The target is a TraR/DksA family transcriptional regulator from Jatrophihabitans. Its binding site is a mixed polar and nonpolar surface formed by helices and neighboring loops.

Target sequence: MSRSTIHIRHDVPSPRLSKEQLAVLRGMLIQQREFRVDQLTELHRPSPSGPLSSPEPEIFRSLVAGARAALHEVQAALWRMEDGHYGRCVTCDGPVEIERLEILPQTSQCMACLRGPSR

Starting 72-residue minibinder: STEERVFEFVVKRLPPEDQEIVYELGELAPGLGIDPNLVVFLFQQAKKQGLSSEEARERLIRKLQRFREELQ

Computed backbone of the complex, before any changes:
């Protein structure tokens, strides 16, 4: 394919996902981004009294840190879509499993690279 | 652990019937690199797309079980 296709650059990986799959995954990423933004907004809104209104400081810090980390990961995945590198493992350059992306569209590593060497 | 306390905090803000579903989904998450808040998000997203709570449960359990089987 790449040899016969004029204007395909060698530094742009071949598509591993259909346009339909990418559209679904992009929508999932946008929805998670909005979820995390809403989560951070709610965490920083002045809380009414009540046991379920305000987290303990340790829980608050963990929720904020987790939401911020998730936002970064989601944005990096969206950038990979723009660059044409989405769906490729950043470690081994092989495909990330579609079943993994369907649950974790923000992920950048395949299962083998995520696990590392056997223990 | 803090992660368990965070999950409990988030889950308790859901309707009671959804709490049981999310606990069930959360039991499938360990070892998959799935943050507990991600489990809640996935469930709520499915419902926003028009699925009932039971339809969302069935769809997500099937996906998580397949993913766990790949880990085996």
């Amino acid at each position: 394919m790449s040899r016969s296709t004029i204007h395909i650059r060698h530094d742009v990986p071949s598509p591993r996902l259909s346009k339909e799959q990418l559209a679904v995954l992009r929508g999932m990423l946008i929805q998670q981004r909005e979820f995390r933004v809403d989560q951070l907004t709610e965490l920083h809104r002045p809380s009414p009294s009540g046991p379920l209104s305000s987290p303990e400081p340790e829980i608050f810090r963990s929720l904020v840190a987790g939401a911020r980390a998730a936002l970064h990961e989601v944005q990096a995945a969206l950038w990979r879509m723009e660059d044409g590198h989405y769906g490729r493992c950043v470690t081994c350059d092989g495909p990330v499993e579609i079943e993994r992306l369907e649950i974790l569209p923000q992920t950048s590593q395949c299962m083998a690279c995520l696990r590392g060497p056997s223990r | 652990s803090t992660e368990e306390r965070v999950f409990e905090f988030v889950v308790k803000r859901l309707p009671p019937e959804d709490q049981e579903i999310v606990y069930e989904l959360g039991e499938l998450a360990p070892g998959l690199g799935i943050d507990p808040n991600l489990v809640v998000f996935l469930f709520q997203q499915a419902k926003k797309q028009g699925l009932s709570s039971e339809e969302a449960r069935e769809r997500l359990i099937r996906k998580l079980q397949r993913f766990r089987e790949e880990l085996q």

All structures and outcomes here are computed, with no measurement behind them. Each variant is compared with the template, the best design up to that point.

## Thr2 to alanine

What does T2A do in the binder's first helix? It is computed to be strongly unfavorable. Threonine hydrogen-bonds to and rests against target Glu58, while the variant has no reliable docking arrangement. Alanine's lone methyl group may offer too little contact.

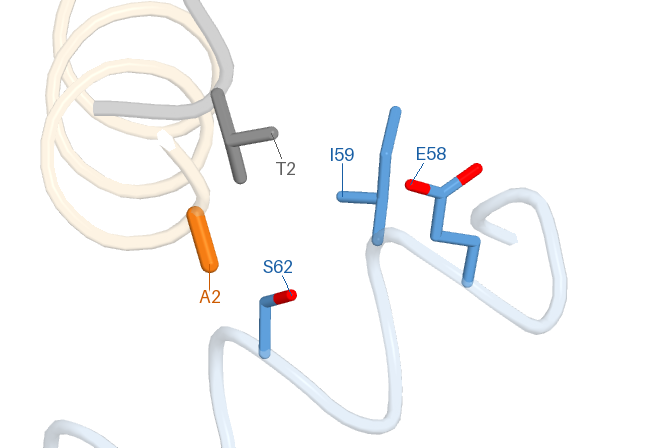
T2A beside target Glu58, Ile59 and Ser62, with the old side chain gray, the new one orange and target residues blue. Here and below, any dashes link polar atoms that lie close in one sampled model; the text counts only contacts that most of the models share.

## Lys63 to isoleucine

How does K63I in binder helix 4 compare? The computed result is neutral. Both side chains lie against target Ile103, suggesting that this contact needs no positive charge. A few contacts elsewhere disappear at no evident cost.

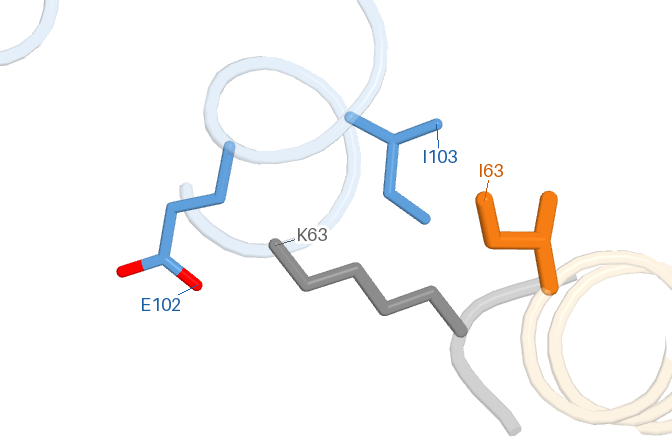
K63I with target Glu102 and Ile103.

## Phe41 to tryptophan

What follows from F41W in binder helix 3? This replacement is computed to be highly unfavorable. Phenylalanine sits against target Gln31, Gln32 and Phe35, but the tryptophan variant cannot be placed with confidence. Its double ring may be too bulky.

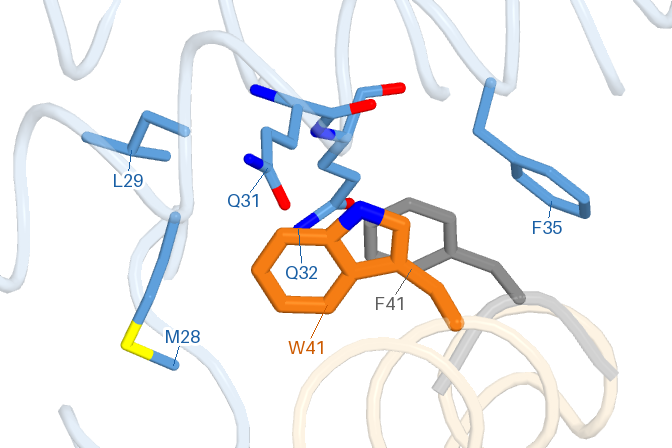
F41W near target Gln31, Gln32 and Phe35.

## Arg13 and Phe41

What happens when R13D joins F41L? The pair is computed to be very unfavorable, with an uncertain binding position. Binder Arg13 in helix 1 touches target Leu52 and hydrogen-bonds to the Ser53 backbone. Aspartate shortens that side chain and reverses its charge, while leucine removes the ring beside target Phe35. Either could be responsible.

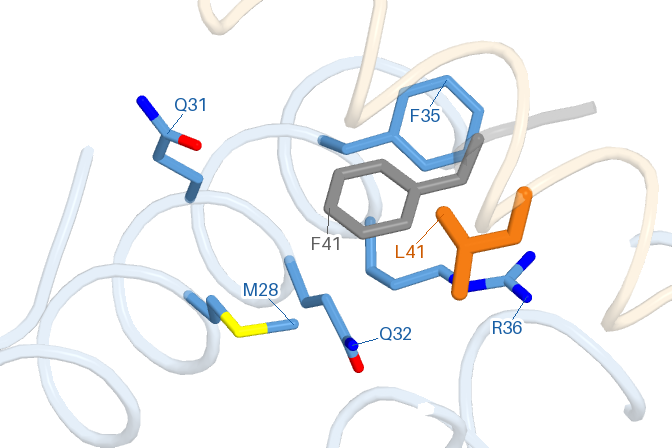
F41L with target Gln31, Gln32 and Phe35.

## Phe9 to threonine

What is the effect of F9T in helix 1? It is computed to make little difference. Phenylalanine covers target Pro55, Ile59 and Leu63, whereas threonine only grazes the last two. New contacts elsewhere, including binder Leu42 against target Ile103, may compensate.

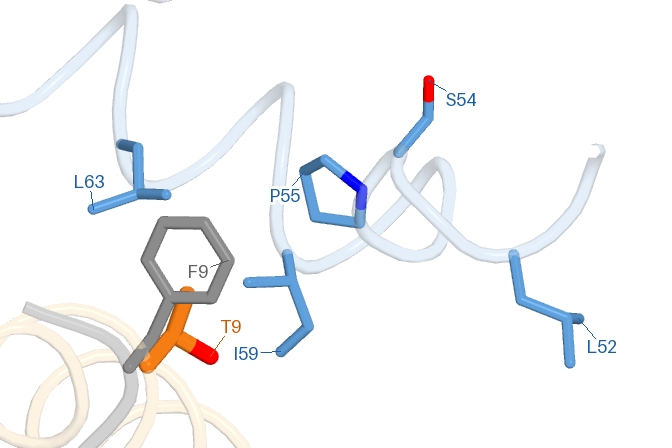
F9T beside target Pro55, Ile59 and Leu63.

## Arg5 and Leu71

How do R5L and L71Y fare together? They are computed to be unfavorable, and no dependable pose emerges. In helix 1, leucine cannot reproduce Arg5's salt bridges to target Glu56 and Glu58. In helix 4, tyrosine adds bulk where Leu71 meets target Met111. Their effects cannot be separated.

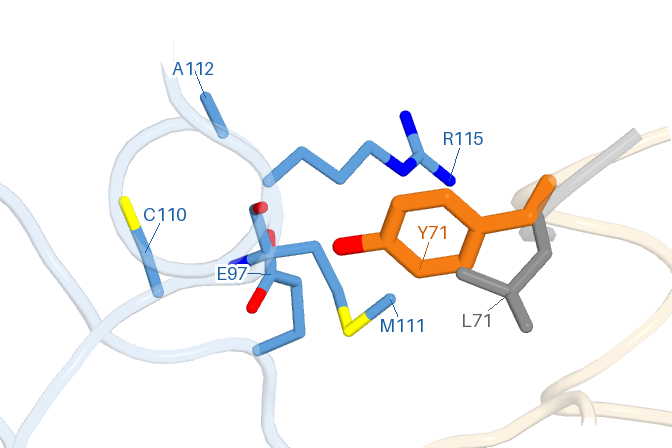
L71Y, laid onto the earlier design's pose, near target Glu97, Met111 and Arg115.

## Thr2 to valine

Where does T2V leave the design? About level with the template, by computation. Valine loses the hydrogen bond to target Glu58 but still leans on that residue. Since it resembles threonine in shape, filling the space seems to matter more than the hydroxyl.

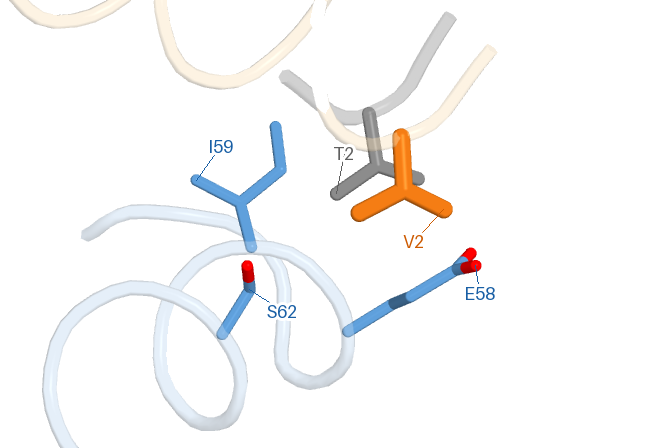
T2V with target Glu58, Ile59 and Ser62.

## Phe41 to arginine

What does F41R bring? A sharply unfavorable computed result. The ring that lies against target Gln31, Gln32 and Phe35 gives way to a flexible, charged chain, and the predicted docking becomes unreliable. Arginine may be a poor partner for Phe35, and target Arg36 nearby could repel it.

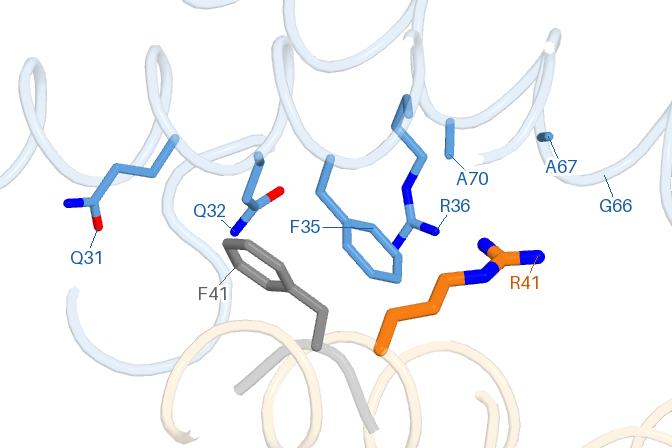
F41R near target Gln32, Phe35 and Arg36.

## Thr2 to isoleucine

How does T2I perform? It is computed to be favorable, and this variant becomes the template. Isoleucine gives up the hydrogen bond but reaches beyond target Glu58 to Ile59 and Ser62. That wider packing plausibly explains why it succeeds where the shorter valine only ties, although polar contacts also shift elsewhere.

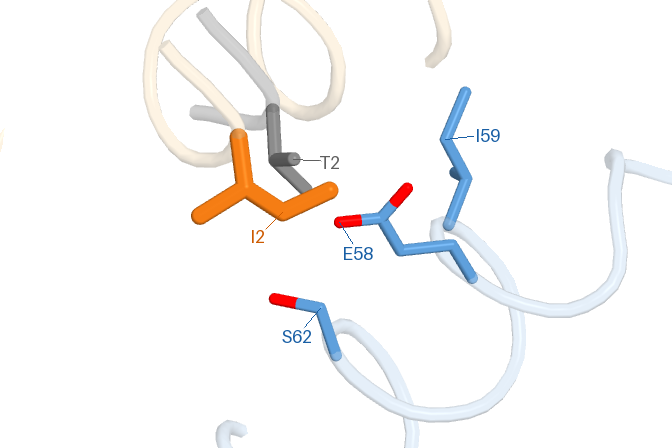
T2I beside target Glu58, Ile59 and Ser62.

## Ile2 and Lys63

What comes of combining I2F with K63G? The combination is computed to be strongly unfavorable and yields no trustworthy pose. Phenylalanine may crowd the space isoleucine fills beside target Glu58, Ile59 and Ser62. Glycine removes the side chain that touches target Ile103 and hydrogen-bonds to the Glu102 backbone, and it may loosen helix 4. Neither can be singled out.

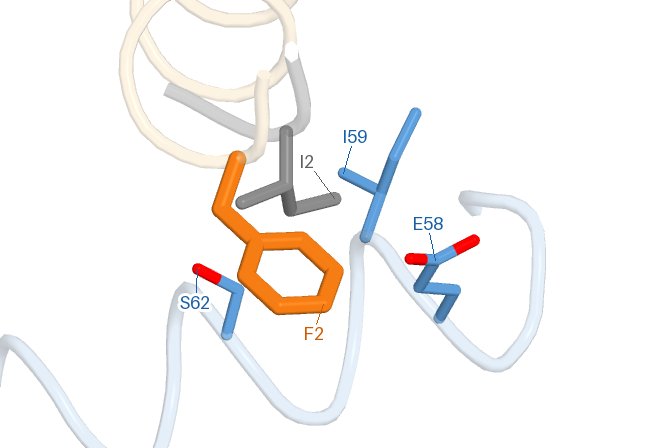
I2F, laid onto the earlier design's pose, with target Glu58, Ile59 and Ser62.

## Phe9 to leucine

What does F9L change? The computed outcome is unfavorable by a wide margin. Leucine only brushes target Pro55, Ile59 and Leu63, where phenylalanine makes full contact. Binder Ile2 also loses target Ile59, and binder Arg5 loses its salt bridge to Glu58. Size alone cannot explain this, since the smaller threonine is tolerated, albeit in the earlier template.

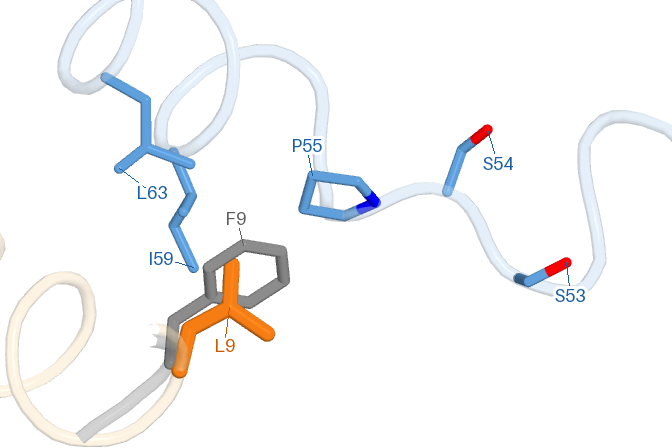
F9L near target Pro55, Ile59 and Leu63.

## Arg66 to histidine

How does R66H in helix 4 turn out? It is computed to be neutral. Arginine touches target Glu99 and forms a salt bridge with Glu102, while histidine makes no lasting contact. These interactions appear dispensable, or are offset by new ones such as binder Asp35 pairing with target Arg36.

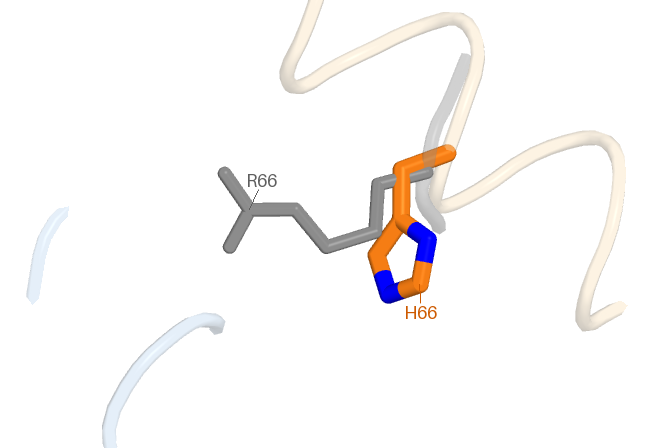
R66H, with the old binder laid onto the new pose and no target residue close enough to draw.

## Asn37 and Phe41

What do N37D and F41Y do in helix 3? Together they are computed to be favorable, and both enter the template. Asn37 has no stable partner in the outgoing template, but aspartate contacts target Phe35 and hydrogen-bonds to Gln39. Tyrosine keeps a single aromatic ring against target Gln32 and Phe35. Either replacement, or both, could supply the gain.

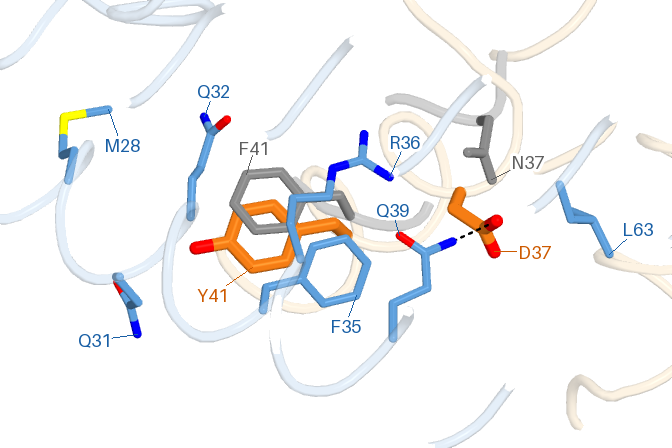
N37D and F41Y with target Gln32, Phe35, Arg36 and Gln39.

## Leu38 to glutamine

What about L38Q, also in helix 3? This replacement is computed to be favorable and is carried forward. Leucine only skims target Gln32, Arg36, Leu104 and Gln106. Glutamine settles against Leu104 and hydrogen-bonds to Gln106 and the Ile103 backbone, so its amide seems better suited to this partly polar spot. Binder Asp37 also gains a salt bridge to target Arg36.

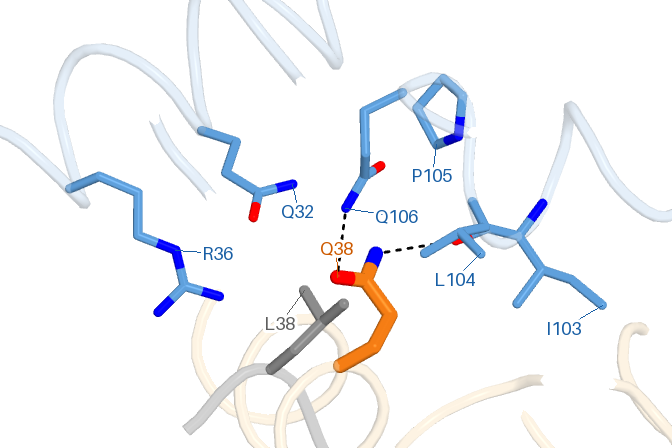
L38Q among target Ile103, Leu104 and Gln106.

## Lys63 to glutamine

How does K63Q compare with the template? Computation finds essentially no change. Glutamine stays against target Ile103 but lacks lysine's hydrogen bond to the Glu102 backbone. As with isoleucine here, keeping the packing appears sufficient.

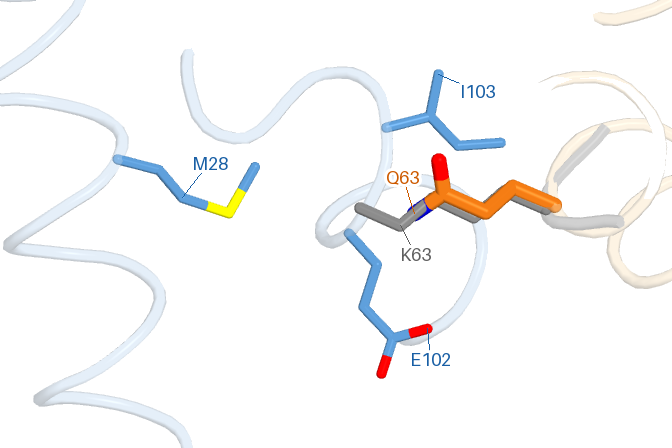
K63Q beside target Glu102 and Ile103.

## Arg5 and Leu71 again

What results from R5F with L71A? The variant is computed to be unfavorable. Phenylalanine touches target Ile59 but forfeits the salt bridges to Glu56 and Glu58. Alanine loses contact with target Met111, though its backbone hydrogen-bonds to Arg115. Both variants lacking Arg5 fall behind, but both also replace Leu71, so the cause remains open.

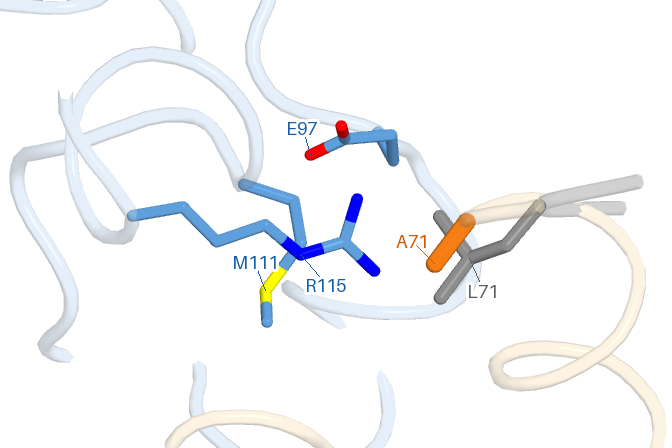
L71A near target Glu97, Met111 and Arg115.

## The resulting design

The best design carries T2I, N37D, L38Q and F41Y. It is computed to be far more favorable than the start, with a confidently predicted interface.

Final sequence: SIEERVFEFVVKRLPPEDQEIVYELGELAPGLGIDPDQVVYLFQQAKKQGLSSEEARERLIRKLQRFREELQ

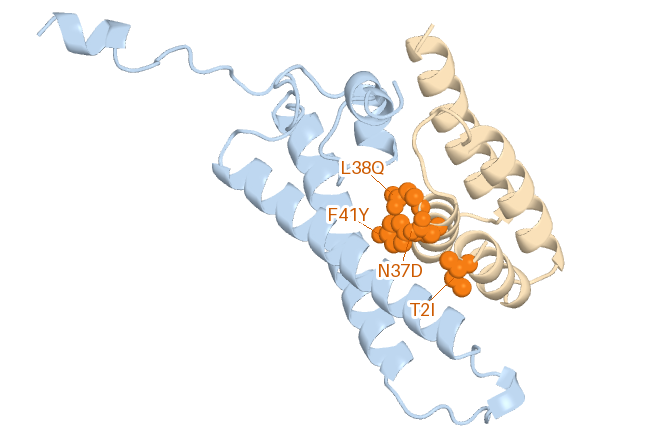
The final complex, with the target pale blue, the binder pale orange and side chains that differ from the start as orange spheres.

In binder helix 1, the predictions favor isoleucine at position 2 against target Glu58 and Ile59. Binder Val6 and Phe9 cover target Ile59 and Leu63, while binder Arg5 pairs with the acidic Glu56 and Glu58.

In helix 3, they favor a single aromatic ring at position 41 against target Phe35, and glutamine at 38 to bond with the target's Ile103 backbone and Gln106. Aspartate at 37, tested only alongside Tyr41, complements target Arg36. In helix 4, binder Phe67 and Leu71 supply nonpolar contact with target Met111, and positions 63 and 66 tolerate the single replacements tried.

The predictions argue against alanine at binder position 2, leucine at 9, tryptophan or arginine at 41, and replacing Arg5 and Leu71 together.